User: An asparagine in a target loop sits among hydrogen bonds from this nanobody's CDR3. The target is a peptidyl-tRNA hydrolase from a flowering plant (Mesangiospermae).

Target sequence: MNSFRYPSSNSKKVFVVRQDLKMGAGKIASQCAHAATGMYSELMQSNRYVLRQWELCGQAKIVVTCKNQQEMNKLKDAAESIGLPTFTVADAGRTQVSAGSKTVLAIGPGNKSAVDSVTGKQRLL

Starting nanobody: QVQLVESGGGLVQPGRSLRLSCAASGYTIGNLHMAWYRQAPGKQRELVASISPEGKAYYADSVKGRFTISRDNGKNTVYLQMNSLKPEDTAVYYCNVPQLDYWGQGTQVTVSS

Structure prediction before any mutation:
């Protein structure tokens, strides 16, 4: 019956992918995976209470795009200004993109109102 | 789980001040970012202000210079000092933890002559 299988309509985590890097689908998938595990590790160290609450409830995971690094930086700054956790993946430079390129930005977890205030204008991937 | 109770709302004339309080229970909020949102009738809920665990504040453009968010971690409480109130500030004000889906019931602020 009633165990939560998916996050409530009020919880979100968003992965922002840079369109200008023109990454192939497999690269995008691996970079988003890095973002997810990196964010988890950050929350384990900085705020276990928040992590536990989201683990108990589940959460929507949404992938969106941004045009370039400048837009990604603005999204990151906006998220941090309202207290949403962020994690940025920097590529090692072994495939498709140059070393140190910021490929994916994870934002959240956070409530829907907070996350949408930052990323609500971005196109779904 | 965290429970949030807002208070301090009321009916005031334009140009006056109110101080809202958000008392938290069920967890010590000192490690949490806290925020105030507001919702006017027929409109979507909007961010008003947020404050980090360290006390760094952020404000919506519409309230900058008039509102001040603060926290007293010893009392497990967050405040919103609202000065120079305008009719467009009329709304239900909610305290919230942006990283979580915990909301209070809200407190009504009405600014009218």

What does the site look like?

Reply: That residue is Asn111, numbering sequentially along each chain rather than by an antibody scheme. CDR3 also meets the target's helical Tyr49, Val50 and Gln53, while CDR1 and CDR2 lie against target residues Ser81 to Gly83. All structures and outcomes here are computed, so experiments could tell a different story. Each trial is compared with the incumbent, the best design so far.

User: What does p.Ser50Met do in CDR2?

Reply: Predicted affinity is lower. Ser50 hydrogen-bonds to the backbone of target Ser81 and packs against target Ile82. Methionine lacks the hydroxyl and may be too long here, though the variant's placement is too uncertain to say.

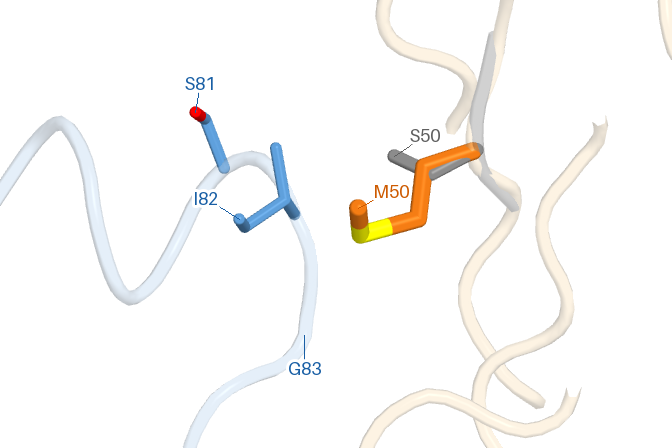
p.Ser50Met near target Ser81, Ile82 and Gly83, overlaid on the earlier pose, with the old side chain gray, the new one orange and target residues blue. Dashes in these pictures mark polar contacts in a single prediction; the description keeps to bonds found in a majority of the models.

User: And p.Asn96Leu, in CDR3?

Reply: The modelled interface is about as good as before. Leucine rests against target Asn111 where asparagine hydrogen-bonds to it, and backbone bonds from binder Val97, Pro98 and Leu100 to that residue drop out. Nonpolar packing may compensate, along with a new contact between binder Asp101 and target Ser8.

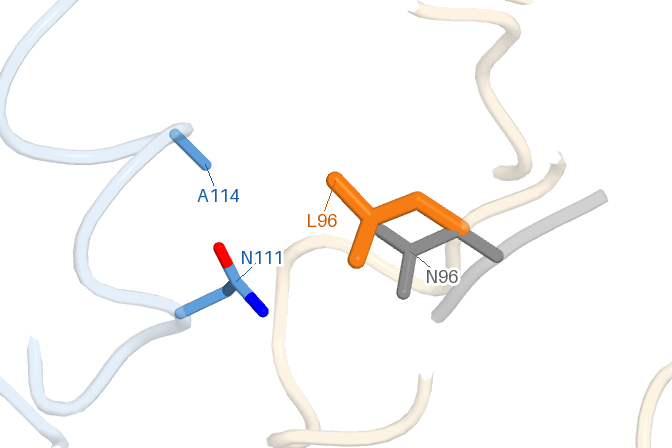
p.Asn96Leu beside target Asn111 and Ala114.

User: How does p.Tyr102Ile fare, at the end of CDR3?

Reply: Predicted affinity hardly moves. Tyr102 lies against target Tyr49 and hydrogen-bonds to target Gln53, whereas isoleucine only grazes Tyr49. Those contacts seem dispensable in this design.

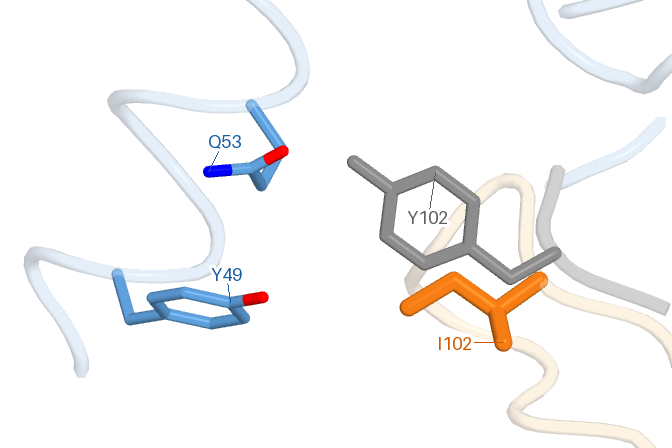
p.Tyr102Ile with target Tyr49 and Gln53.

User: What about p.Asp101Glu, next door?

Reply: It leaves the modelled interface at much the same level. Both acids only skim target Ser8, Asn10 and Asn111, so the extra length probably has little to grip. Binder Tyr102 and Trp103 lose their packing on target Tyr49 and Ser113, respectively, at no evident cost.

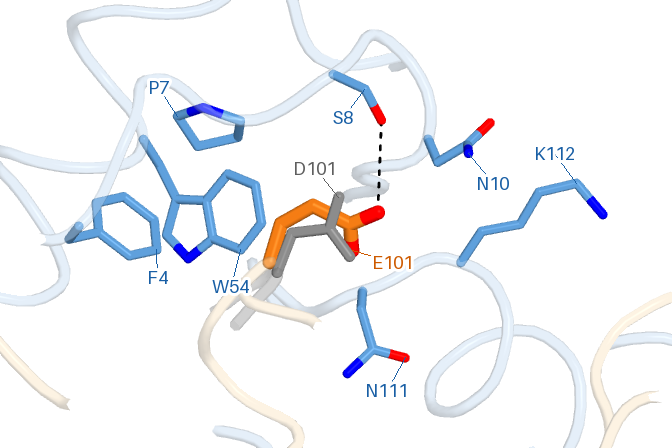
p.Asp101Glu near target Ser8, Asn10, Trp54, Asn111 and Lys112.

User: Does p.Tyr58Leu in CDR2 matter?

Reply: Predicted affinity stays level. Leucine covers target Ser81 as tyrosine does, suggesting that a ring is optional. Binder Ser50 no longer packs on target Ile82, nor binder Tyr102 on target Tyr49.

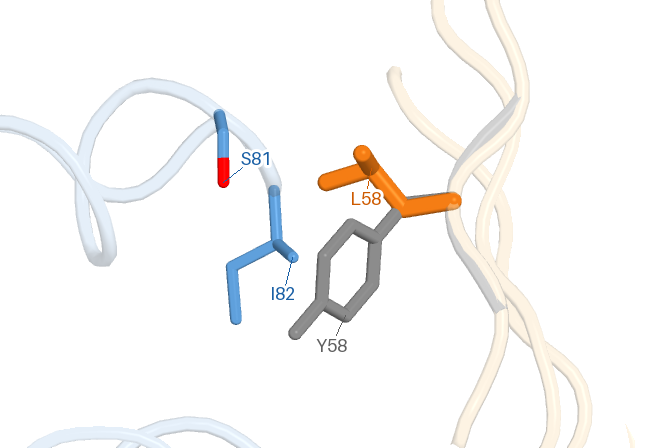
p.Tyr58Leu by target Ser81 and Ile82, with the old binder overlaid on the new pose.

User: And p.Tyr58Phe?

Reply: There is no real change in predicted affinity. Phenylalanine keeps the contact with target Ser81, so the hydroxyl appears unnecessary. Binder Tyr102 again slips off target Tyr49. The starting design remains the incumbent.

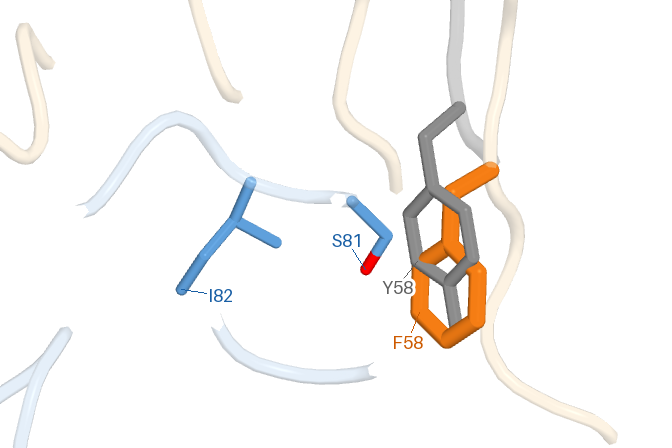
p.Tyr58Phe by target Ser81 and Ile82.

User: What happens with p.Leu100Phe in CDR3?

Reply: The modelled interface improves greatly, and this becomes the incumbent. Like leucine, Phe100 packs against target Tyr49, Val50 and Gln53, with its backbone bonded to target Asn111. The broader ring plausibly covers that helical patch more fully.

The binder's framework also gains hydrogen bonds: Tyr37 to target Asn111, Gln44 to target Lys112, and the Arg45 backbone to target Ser113. Meanwhile, binder Ser50 loses its bond to target Ser81, and binder Tyr102 lets go of target Tyr49 and Gln53. Some of the gain may therefore come from the whole nanobody settling differently.

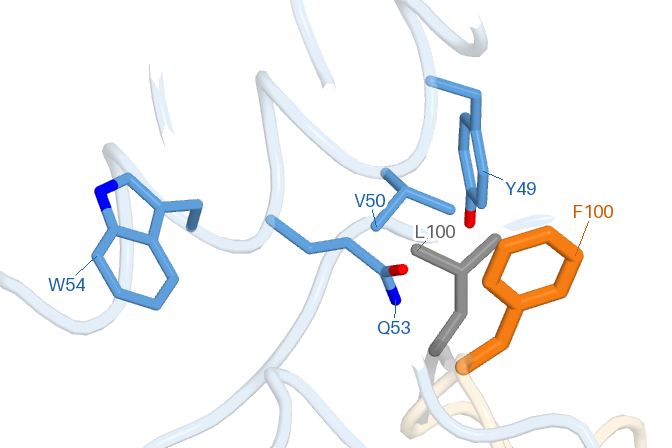
p.Leu100Phe with target Tyr49, Val50, Gln53 and Trp54.

User: On that incumbent, what does p.Asp101Thr do?

Reply: Predicted affinity is essentially unchanged. Asp101 now contacts target Pro7, Asn10 and Asn111 and hydrogen-bonds to the backbone of target Ser11. Threonine simply rests on Asn10 and Ser11, so neither the charge nor that bond appears essential.

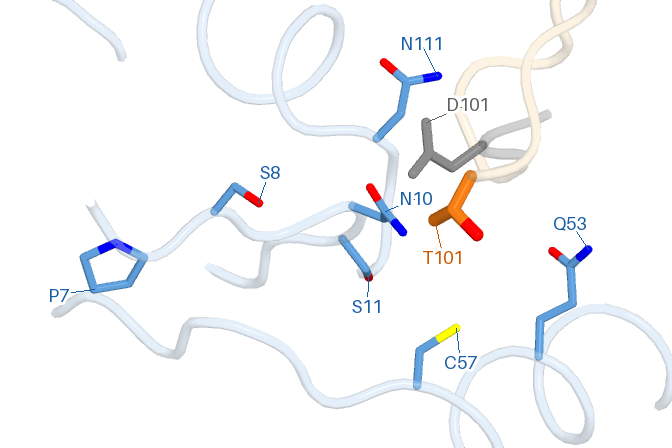
p.Asp101Thr near target Pro7, Asn10, Ser11 and Asn111.

User: And p.Gln99Phe, also in CDR3?

Reply: The modelled interface deteriorates sharply. Gln99 fits against target Val50 and Pro85 and hydrogen-bonds to the backbone of target Gly83. The variant has no reliable docking position, possibly because a rigid ring is too bulky for that space.

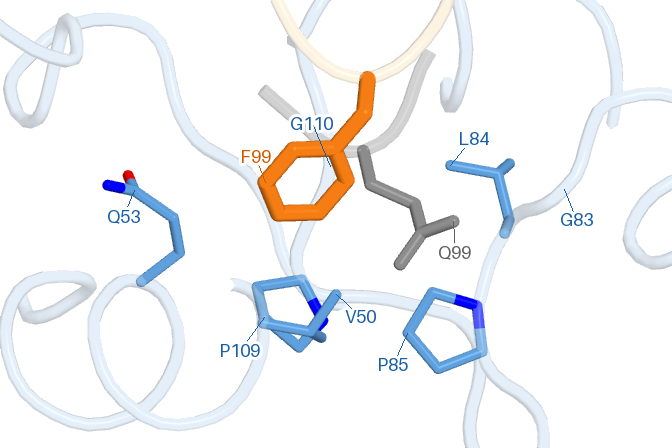
p.Gln99Phe among target Val50, Gly83, Leu84 and Pro85.

User: What comes of p.Asn96Tyr?

Reply: Predicted affinity is far lower. Asn96 only brushes target Asn111 in this incumbent, so a lost contact is an unlikely explanation. Tyrosine may crowd the place where CDR3 meets that loop, but the variant's pose is uncertain.

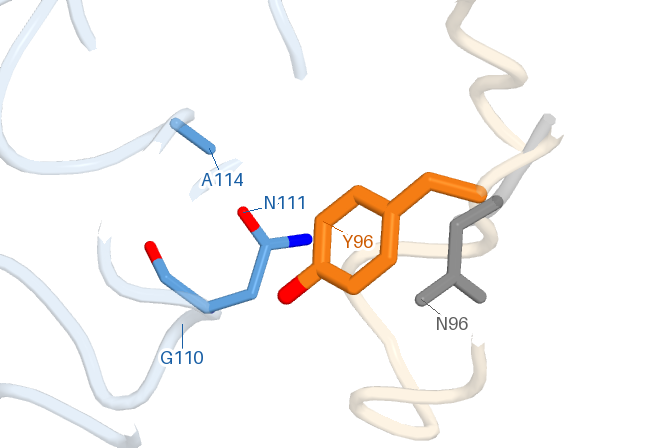
p.Asn96Tyr overlaid on the earlier pose, near target Gly110, Asn111 and Ala114.

User: What if p.Tyr102Ile is made now, alongside Phe100?

Reply: This time the modelled interface deteriorates severely, leaving no dependable pose. Tyr102 packs against target Arg5 in this incumbent, and branched isoleucine may be a poor substitute for a flat ring in the new setting. An edit tolerated in one design need not be tolerated in the next.

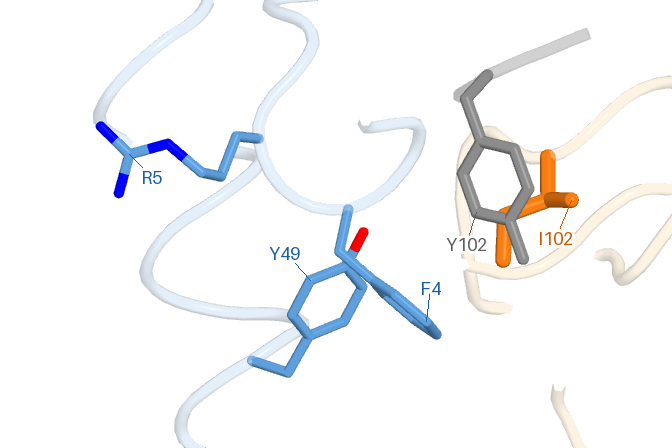
p.Tyr102Ile with target Phe4, Arg5 and Tyr49.

User: And p.Tyr102Phe?

Reply: Predicted affinity holds steady. Phenylalanine gives up the packing on target Arg5 and only lightly meets target Pro7 and Gln53. The Arg5 contact alone thus cannot explain the isoleucine result; the ring may instead help shape CDR3.

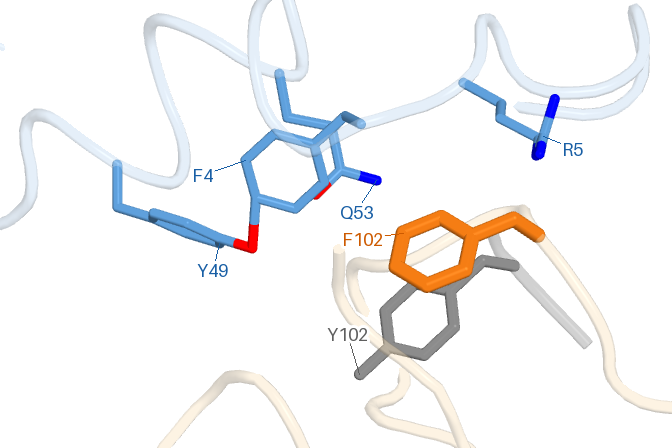
p.Tyr102Phe with target Phe4, Arg5, Tyr49 and Gln53.

User: How does p.Gln99Tyr turn out?

Reply: Predicted affinity is much lower, and the binder cannot be placed with confidence. Tyrosine could in principle replace glutamine's hydrogen bond to target Gly83, yet it fares like phenylalanine. That points to ring bulk beside target Val50 and Pro85 as the likely problem.

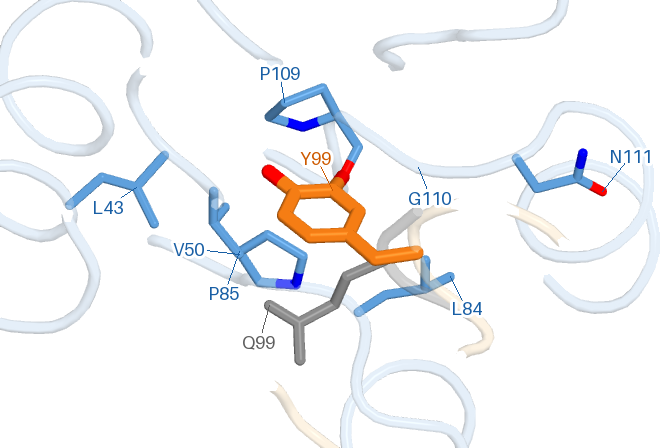
p.Gln99Tyr among target Val50, Leu84, Pro85 and Pro109.

User: What about p.Leu32Trp in CDR1?

Reply: The modelled interface improves, and the edit joins Phe100 in the incumbent. Leu32 has no lasting contact with the target, while tryptophan reaches target Tyr49 and Val50. Its large ring system probably buries more of the nonpolar patch that binder Phe100 already uses. Framework Leu47 also gains packing against target Ile82.

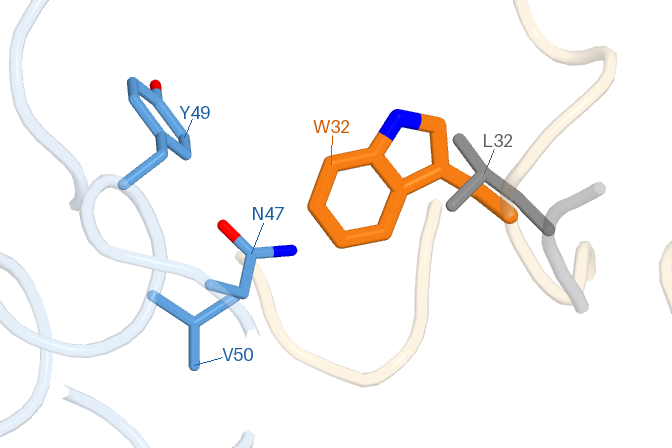
p.Leu32Trp near target Asn47, Tyr49 and Val50.

User: And p.Gln99Val on that design?

Reply: Predicted affinity is higher, so Val99 is carried forward too. Valine gives up glutamine's bond to target Gly83 and its contact with target Val50, packing instead against target Leu84 and Pro85. Taken with the aromatic edits, this suggests a small recess where a compact nonpolar fit matters more than the hydrogen bond.

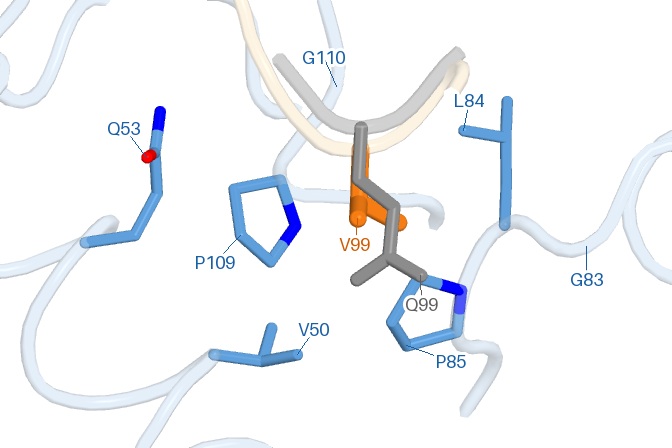
p.Gln99Val among target Val50, Gly83, Leu84 and Pro85.

User: What does p.Val97Ile do in CDR3?

Reply: The modelled interface neither improves nor deteriorates appreciably. Either residue makes only glancing contact with target Asn111, so the added carbon presumably finds nothing to bury. Val97 stays.

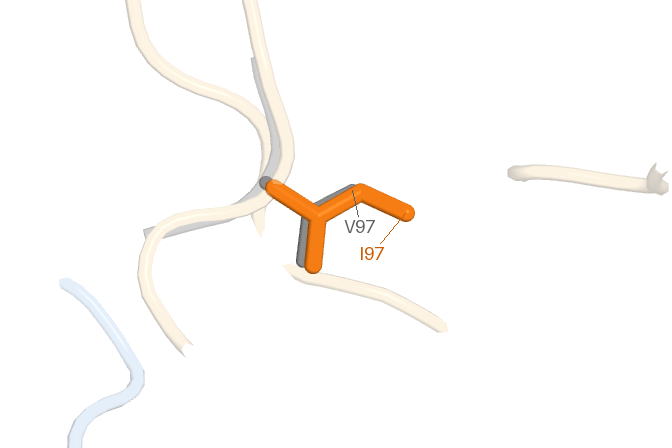
p.Val97Ile, with no target residue close enough to be drawn.

User: How about p.Asn96Asp?

Reply: Predicted affinity comes out lower. Asn96 hydrogen-bonds to target Asn111 in this incumbent, but aspartate scarcely reaches it. Binder Val97 gains a backbone bond to Asn111, while binder Ser50 loses its bond to target Ser81 and binder Asp101 leaves target Asn10. Since leucine is tolerated in the starting design, an unpaired charge may matter more than the missing bond.

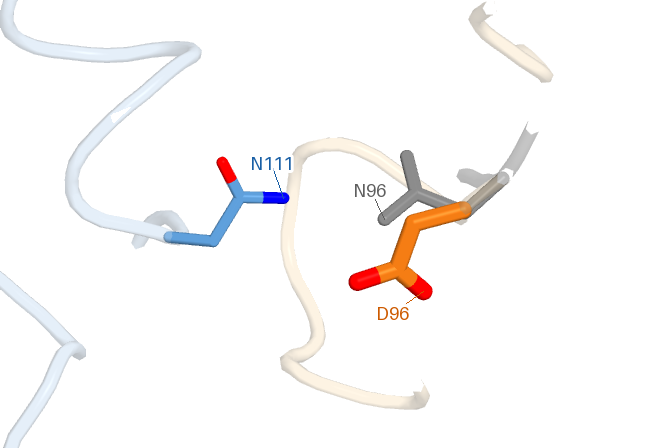
p.Asn96Asp beside target Asn111.

User: And p.Asp101Tyr?

Reply: The modelled interface deteriorates, and the incumbent stands. Asp101 packs on target Asn10 and Asn111, whereas tyrosine spreads across target Ser11, Gln53, Cys57, Gly110 and Asn111. Binder His33 gains a bond to target Ser81, and binder Tyr37 and Val97 gain contacts with Asn111. However, binder Asn96 and Ser50 lose their hydrogen bonds, and binder Leu47 leaves target Ile82. The ring seems to win its contacts by unsettling the fit elsewhere.

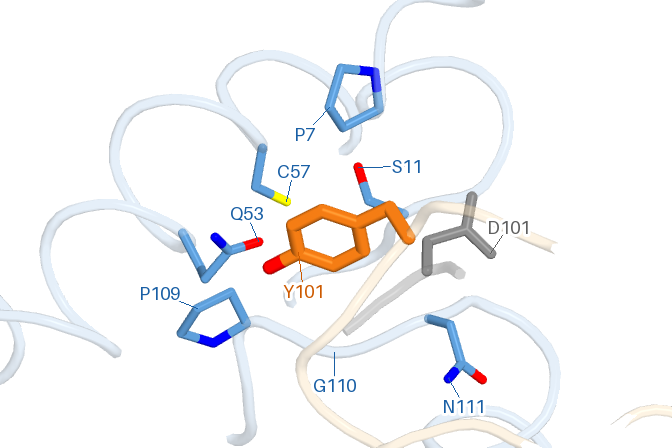
p.Asp101Tyr among target Ser11, Gln53, Cys57, Gly110 and Asn111.

User: Which design is best overall?

Reply: The one combining p.Leu32Trp, p.Gln99Val and p.Leu100Phe. Its predicted affinity is far higher than the starting design's, and its interface is modelled with confidence.

Final nanobody: QVQLVESGGGLVQPGRSLRLSCAASGYTIGNWHMAWYRQAPGKQRELVASISPEGKAYYADSVKGRFTISRDNGKNTVYLQMNSLKPEDTAVYYCNVPVFDYWGQGTQVTVSS

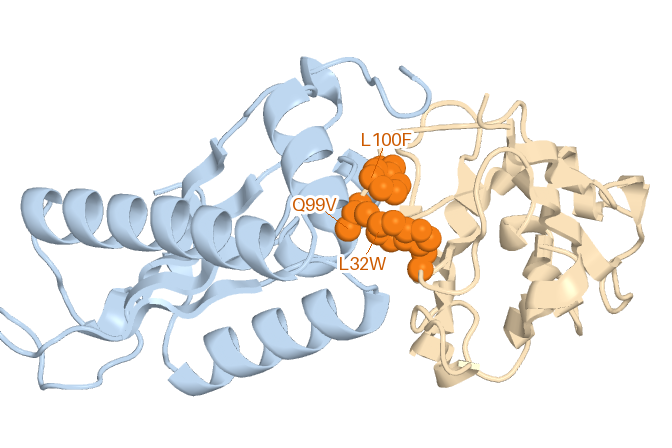
The whole final complex, with the target pale blue, the binder pale orange and side chains that differ from the start as orange spheres.

User: What does this target want from a binder?

Reply: The predictions favor aromatic side chains against the target's Tyr49 helix, supplied by binder Trp32 and Phe100, and a compact nonpolar one, Val99, against target Leu84 and Pro85. Target Asn111 is the polar anchor, hydrogen-bonded by binder Tyr37, Asn96 and the backbone of Pro98 and Phe100. Around target Ser81 and Ile82, the predictions favor keeping the small, polar Ser50, flanked by binder His33, Leu47 and Tyr58.

Binder position 58 accepts leucine or phenylalanine, 97 accepts isoleucine, and 101 accepts glutamate or threonine, each in the design tested and without predicted gain. The edits to avoid are aromatic rings at 99, tyrosine at 96 or 101, aspartate at 96, methionine at 50 and, once Phe100 is present, isoleucine in place of the ring at 102.